Q: The target is DNA-binding protein H-NS-like C-terminal domain-containing protein.

Target sequence, possibly a single domain: MKPDISELSVEDLKRLQAEAEALIASKKDQAIEDAYNQIIAIADAIGFSVEELLEVGEQKRKKTTRKAVEPRYRNKSNAEETWTGRGKQPRWLVAELEKGAKLEDFLI

Starting minibinder: SEEEEARELIRKIIQLLYQLLIILREEQKSLRKEIEQLEKFPVKSGEQREKKEAHKEALEAKLEENQEMIEAVTEVIIELIKMLQ

Predicted complex (target, then binder):
Amino acid sequence: MKPDISELSVEDLKRLQAEAEALIASKKDQAIEDAYNQIIAIADAIGFSVEELLEVGEQKRKKTTRKAVEPRYRNKSNAEETWTGRGKQPRWLVAELEKGAKLEDFLI
Amino acid sequence: SEEEEARELIRKIIQLLYQLLIILREEQKSLRKEIEQLEKFPVKSGEQREKKEAHKEALEAKLEENQEMIEAVTEVIIELIKMLQ
């Protein structure tokens, strides 16, 4: 008598696939959280806040050799929102154009 | 066909489960290292000792769950491979 392997329908297999994918995602999220907690513990051990640790690391990096593409457009309402003019238009710009603004209105 | 669809799904699931085994073995190594580091930590009071032992027990429970999951996933892979043969 052969074991009943045929009990797994296509529906059962799709369910198993979804469960495997969910478990993988859950374990990856767990690993990220664990890494974050380790960073917090290290910062505490050396007397830094996480913010201070990140600032020191930023300052210790060598001069970046990659040319920063300068933004050509800036949101009048939020100076930190910019666009280089290359690639996909950012959401803030799409929203402004939908309100009737023109692209040249945001030229720097 | 439905049989061909099922066989393709089985192959994809086996690939996912191997990926999961890699993740679980990484977790196993991390838990073992954490237990080792905890055992080396000096304690100065009975209260600290009790907290250390409780933390160790929690880690050992997680490691047991991890091992049970590795075994269960491995058994599922074996059964799925048999279905392809």

A: All structures and binding effects described here are computed, not measured.

Q: What happens when the binder takes the swaps I13L/L20R?

A: Predicted affinity decreases. Both positions lie in the binder's first helix, where I13 rests against target L13, L16 and Q17, and L20 against target L23 and I24. The variant cannot be placed reliably on the target. A charged arginine plausibly suits that greasy surface poorly, though reshaping position 13 may also matter. The starting design remains the template, the best design so far on which each step builds.

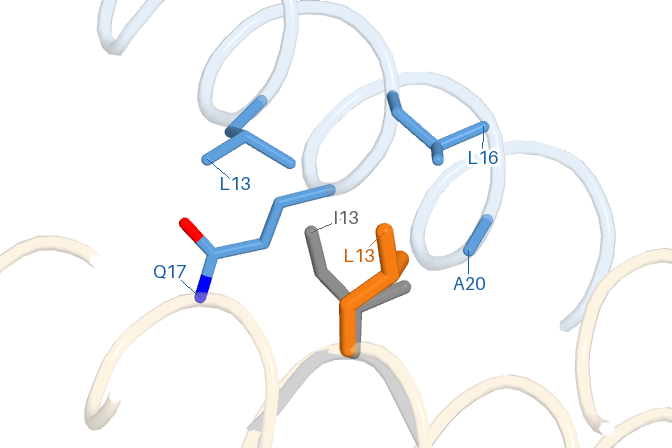
Binder swap I13L, overlaid on the earlier design's pose, with the old side chain in gray, the new one in orange, and target L13, L16, Q17 and A20 in blue. In every panel, a dashed line is a polar contact in that particular model; the text follows the consensus of the predictions, so the two can differ.

Q: How does L9E/L80M fare?

A: It underperforms in silico and is dropped. Binder L9, in the first helix, lies against target L13 and K14, while L80, in the second, only grazes target L8 and L16. No dependable binding geometry emerges for the variant. Glutamate could in principle pair with target K14, but it may be a poor exchange for leucine's nonpolar surface.

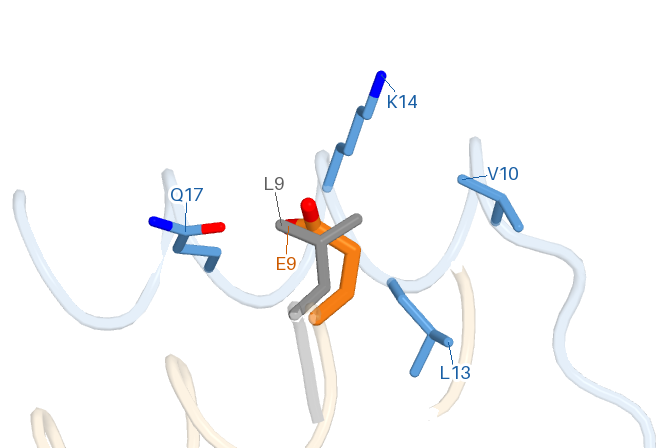
Binder swap L9E beside target V10, L13, K14 and Q17.

Q: And L16S/E27W?

A: This pair is predicted to diminish binding, so the template stays. In the first helix, binder L16 covers target A20, E21 and I24, and E27 forms a salt bridge with target K27. The new contacts are uncertain, but serine is small and polar and tryptophan has no charge, so either swap could remove something useful.

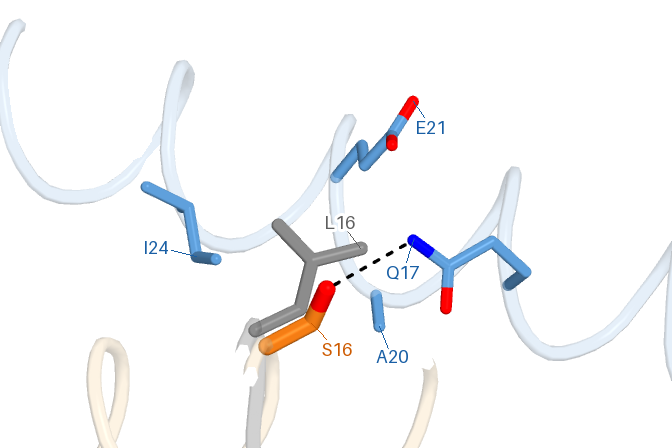
Binder swap L16S with target Q17, A20, E21 and I24.

Q: What does I10K/V43I do?

A: Predicted affinity increases, and both swaps enter the template. Binder K10, in the first helix, leans on target L13 as isoleucine does, presumably through the hydrocarbon part of its side chain. Loop position 43 makes no consistent target contact with either residue. Elsewhere, binder M83 picks up target S6, but the contacts do not clearly explain the gain.

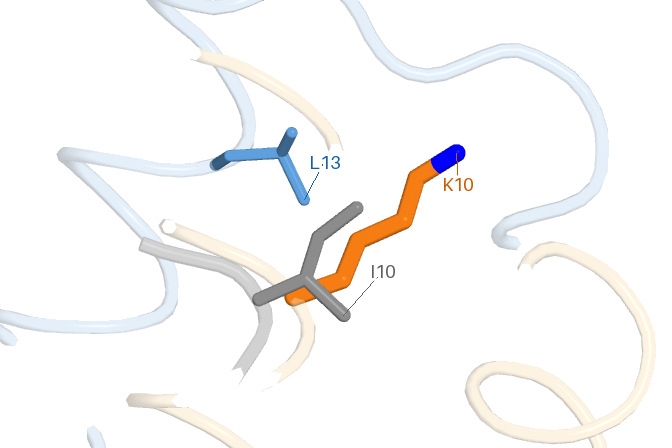
Binder swap I10K next to target L13.

Q: What comes of L31Y/E34Y?

A: The variant outperforms the template in silico and replaces it. Beforehand, these first-helix positions do little at the interface: binder L31 has no lasting contact and E34 just brushes target Q38. Now Y31 lies against target D34 and hydrogen-bonds to it, while Y34 meets target D34 and Q38, with a backbone hydrogen bond to the latter.

Nearby, binder Q37 gains a hydrogen bond to target Q38, and binder L38 and F41 settle against target A41 and I42, respectively. Tyrosine's broad ring and polar tip seem to suit this polar stretch of target helix, although the credit cannot be divided between the swaps.

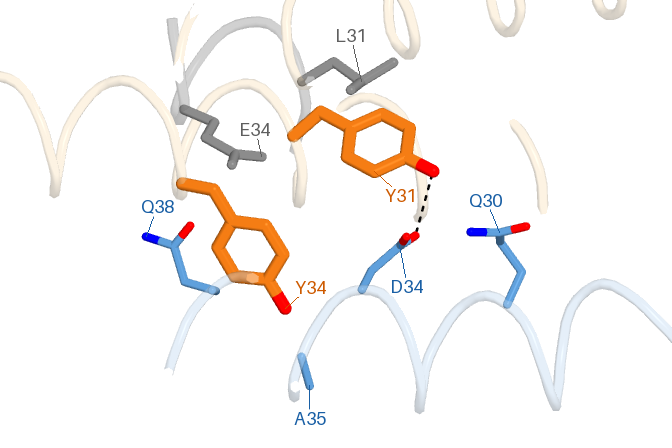
Binder swaps L31Y/E34Y with target Q30, D34, A35 and Q38.

Q: How about Y31K/M83W?

A: Predicted binding is much weaker, and neither swap is kept. Binder K31 forms a salt bridge with target D34 in place of tyrosine's hydrogen bond and packing. W83, near the end of the second helix, touches target I5 and S6 just as methionine does.

Binder Y34 gains target I42 but loses its contact with target D34 and its backbone hydrogen bond to Q38. A new salt bridge from binder K51 to target D44 evidently does not compensate. The Y31 ring may help organize this patch, but the bulky tryptophan could share the blame.

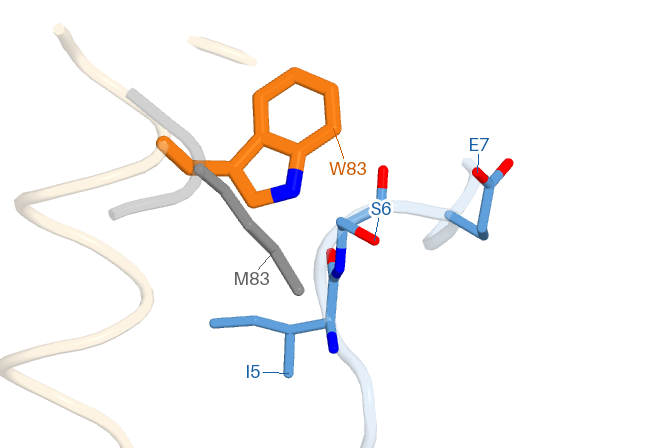
Binder swap M83W near target I5, S6 and E7.

Q: What is the result of F41W/E79I?

A: Predicted affinity is about the same, so the template is retained. In the binder's loop, either aromatic residue at 41 covers target I42, A45 and I46. In the second helix, either residue at 79 touches target I5. Binder E75 loses its packing against target K2, and the swaps reach no new partners.

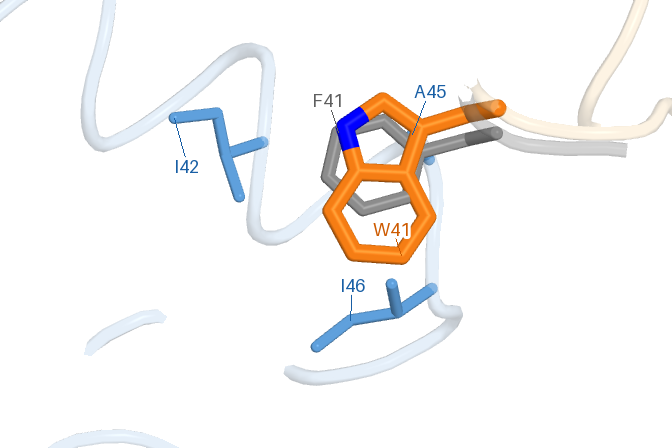
Binder swap F41W with target I42, A45 and I46.

Q: Where does L9V/L16F lead?

A: Predicted affinity decreases sharply, and the pair is discarded. The binder's L9 normally meets target L13 and K14, and its L16 meets target A20, E21 and I24. With no trustworthy placement for the variant, the cause is conjecture: valine is shorter and less favorable in a helix, while phenylalanine may be too bulky against the target helix.

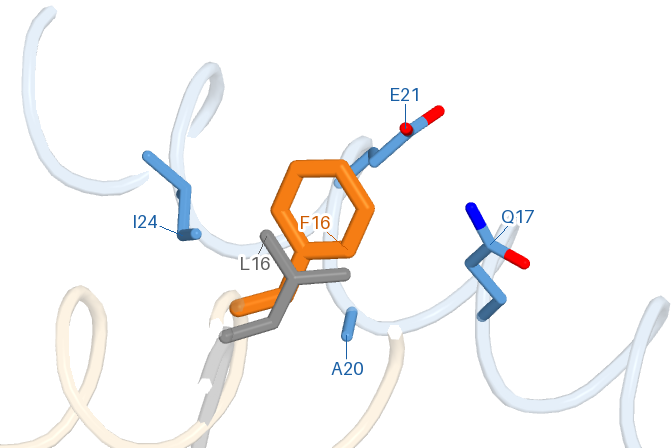
Binder swap L16F beside target Q17, A20, E21 and I24.

Q: And the step with E75A/M83Q?

A: It performs on a par with the template in silico and is not adopted. Alanine at second-helix position 75 gives up the salt bridge and packing with target K2. Binder Q83 trades methionine's contacts with target I5 and S6 for a hydrogen bond to the I5 backbone, and binder V76 now touches I5 too. Either the salt bridge matters little or the new contacts offset it.

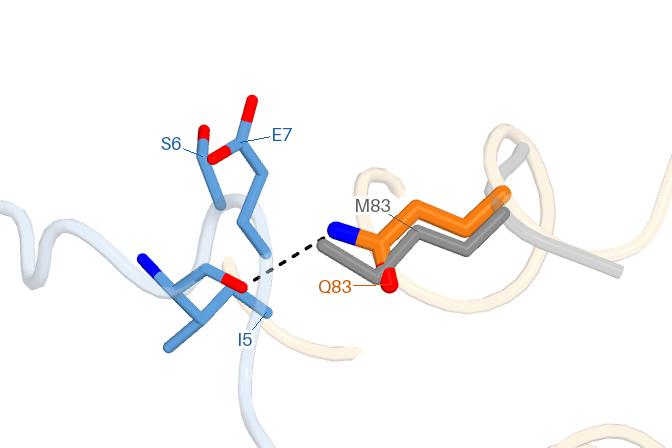
Binder swap M83Q with target I5, S6 and E7.

Q: What follows from E5A/H55K?

A: It is predicted to diminish binding greatly, leaving the template as it is. Binder E5, early in the first helix, touches target V10 and forms a salt bridge with K14. Binder H55, in the second helix, sits against target A41 and D44 and hydrogen-bonds to D44. The variant's position on the target is unresolved, perhaps because two widely separated anchors are disturbed at once.

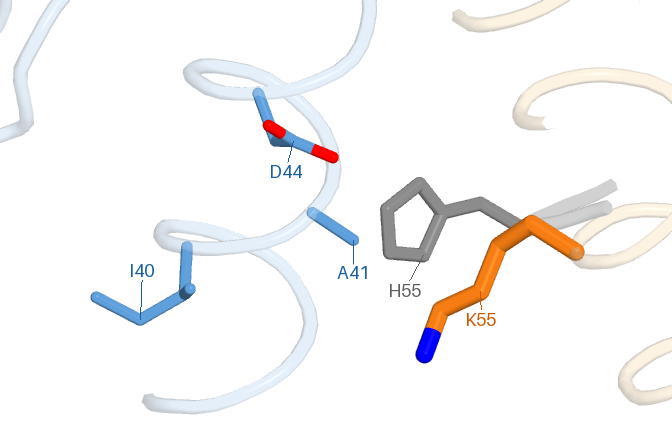
Binder swap H55K near target I40, A41 and D44.

Q: How does L9I/A72V compare?

A: Predicted binding is essentially unchanged, and the template stands. Binder I9 keeps leucine's contacts with target L13 and K14, suggesting that a nonpolar side chain of the same size serves here. Second-helix position 72 stays at the fringe, skimming target K2 as alanine and target M1 and P3 as valine.

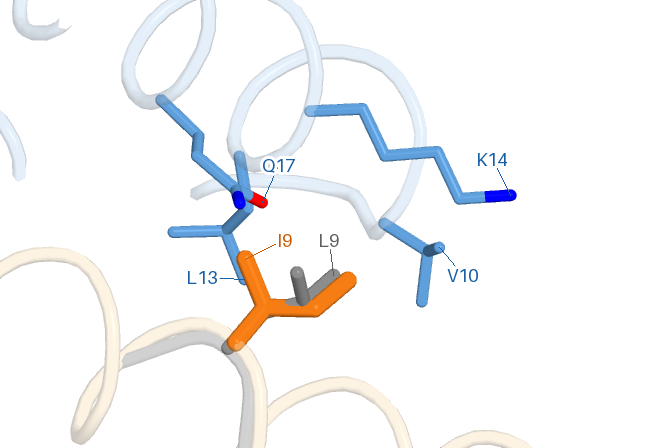
Binder swap L9I with target V10, L13, K14 and Q17.

Q: What about E27G/E79W?

A: Predicted affinity holds roughly level, so neither swap carries forward. Glycine at binder position 27 loses the salt bridge to target K27, but also removes a negative charge close to target D34. Binder W79 contacts target D4 and L8 instead of I5.

Elsewhere, binder I23 shifts from target K27 to K28 and binder N66 gains a hydrogen bond to K27, while binder E75 and L80 lose their packing against target K2 and I5. These gains and losses may cancel.

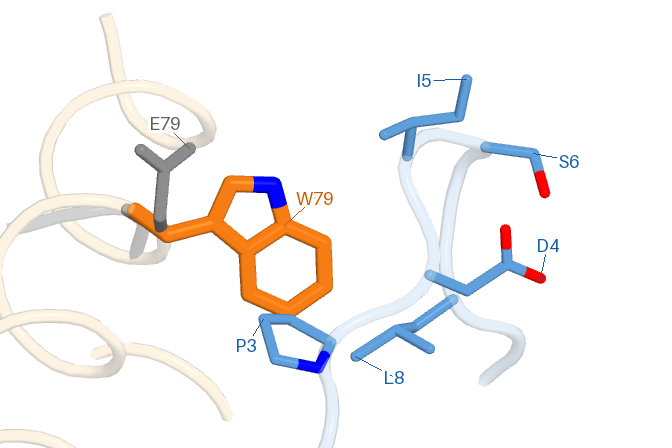
Binder swap E79W among target P3, D4, I5, S6 and L8.

Q: What happens with E75Q/E79L?

A: There is no appreciable change in silico, and the template is kept. Binder Q75 lets go of target K2, and L79 only grazes target I5. Binder L80 also loses I5, while M83 gains target L8. Again, the salt bridge to K2 looks dispensable.

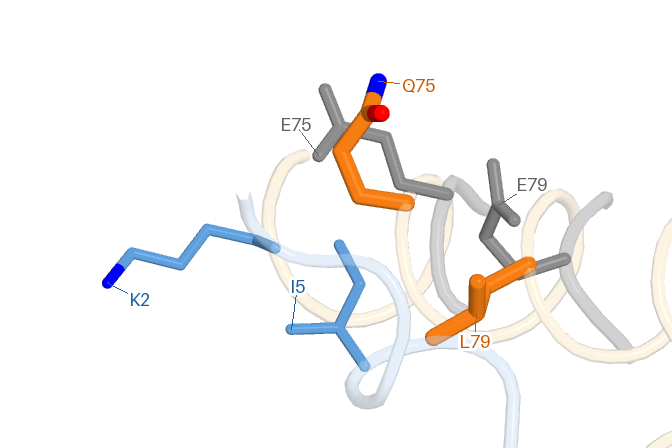
Binder swaps E75Q/E79L with target K2 and I5.

Q: How does L24W/H55K turn out?

A: It underperforms by a wide margin in silico and is set aside. Binder L24, in the first helix, makes only glancing contact with target K27, whereas H55 engages target A41 and D44. The variant yields no reliable bound arrangement. Both steps containing H55K fare very poorly, hinting that flexible lysine cannot replace the histidine ring even beside an aspartate. However, it never appears alone, and tryptophan may crowd position 24.

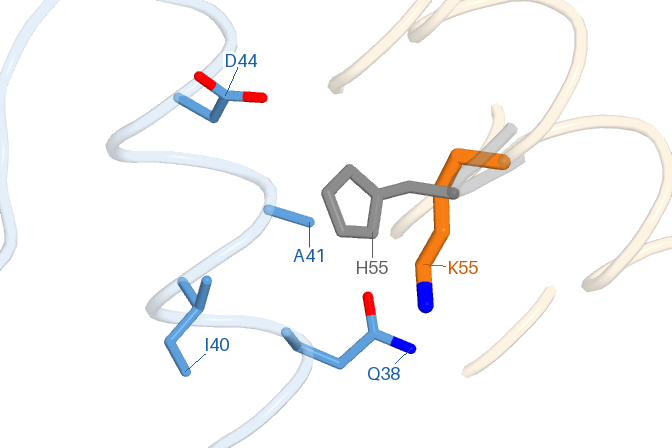
Binder swap H55K beside target Q38, I40, A41 and D44.

Q: And H55Y/E75A?

A: Predicted binding is weaker, so the template is unchanged. Binder Y55 retains target A41 but leaves D44 for Q38, touching it and forming hydrogen bonds that include one to its backbone. Binder A75 loses target K2. Since E75A is tolerated alongside M83Q, the likelier cause is the loss of histidine's link to target D44.

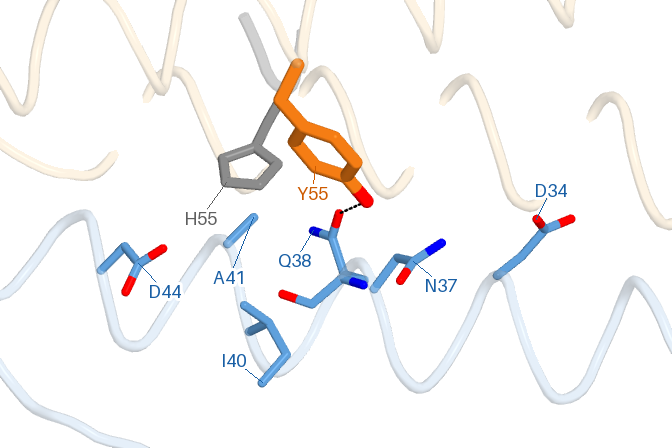
Binder swap H55Y with target D34, N37, Q38, I40, A41 and D44.

Q: What does Q19Y/E27N do?

A: It is predicted to boost binding and becomes the template. In the first helix, binder Y19 keeps glutamine's contact with target I24 and also reaches K28, lying against it and forming a hydrogen bond. Binder N27 replaces the salt bridge to target K27 with a hydrogen bond to its backbone, and brings no negative charge near target D34. Binder I23 gains target K28, while E75 loses its packing against target K2.

Charge relief may help, but E27G/E79W offers that too without a gain, so the new contacts plausibly contribute. Neither swap can be credited alone.

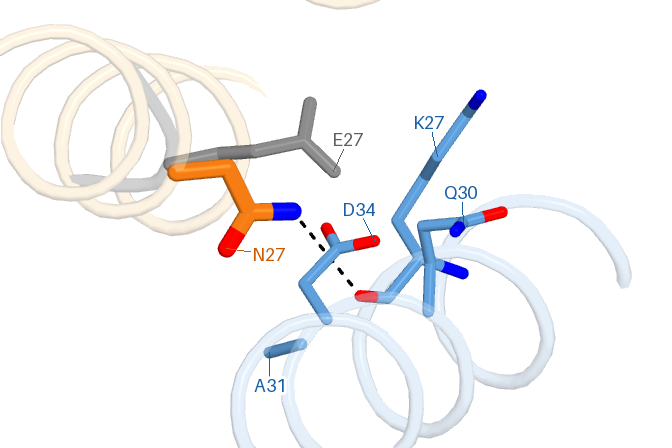
Binder swap E27N near target K27, Q30, A31 and D34.

Q: Which design is best overall?

A: The one carrying I10K/Q19Y/E27N/L31Y/E34Y/V43I. Its predicted binding is much stronger than the starting design's, and its interface is modelled with confidence.

Final sequence: SEEEEARELKRKIIQLLYYLLIILRENQKSYRKYIEQLEKFPIKSGEQREKKEAHKEALEAKLEENQEMIEAVTEVIIELIKMLQ

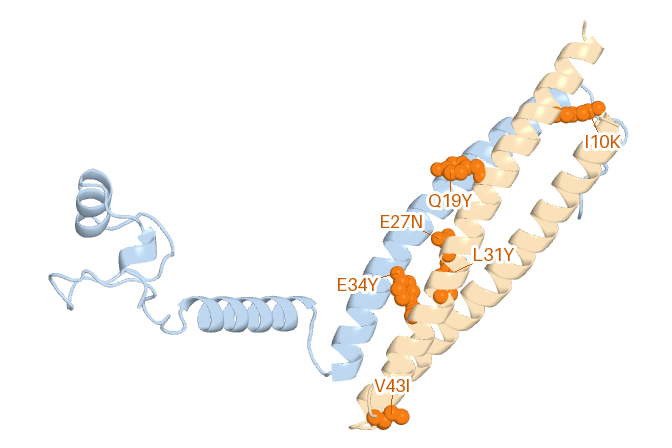
The whole final complex, with the target in pale blue, the binder in pale orange and side chains that differ from the start as orange spheres.

Q: What does this target want from a binder?

A: The predictions favor an aliphatic stripe, binder L9, I13, L16, L20 and I23, along the target helix from V10 to K28, with binder E5 pairing with target K14. Isoleucine is tolerated at binder position 9, and lysine fits at 10. Toward the more polar surface around target K27, K28, D34 and Q38, they favor neutral hydrogen-bonding groups: binder tyrosines at 19, 31 and 34, and asparagine at 27. Beyond that, they favor an aromatic residue at binder position 41 over target I42, A45 and I46, and histidine at 55 facing target A41 and D44. Binder positions 72, 75 and 79, near the target's N-terminus, appear permissive.

Because the swaps come in pairs, the cautions are inferences. The predictions argue against adding charge or markedly changing size within the binder's stripe, replacing H55 with lysine or tyrosine, and combining lysine at 31 with tryptophan at 83. At target D34 and D44, they favor a ring that both packs and hydrogen-bonds over a simple opposite charge in its place.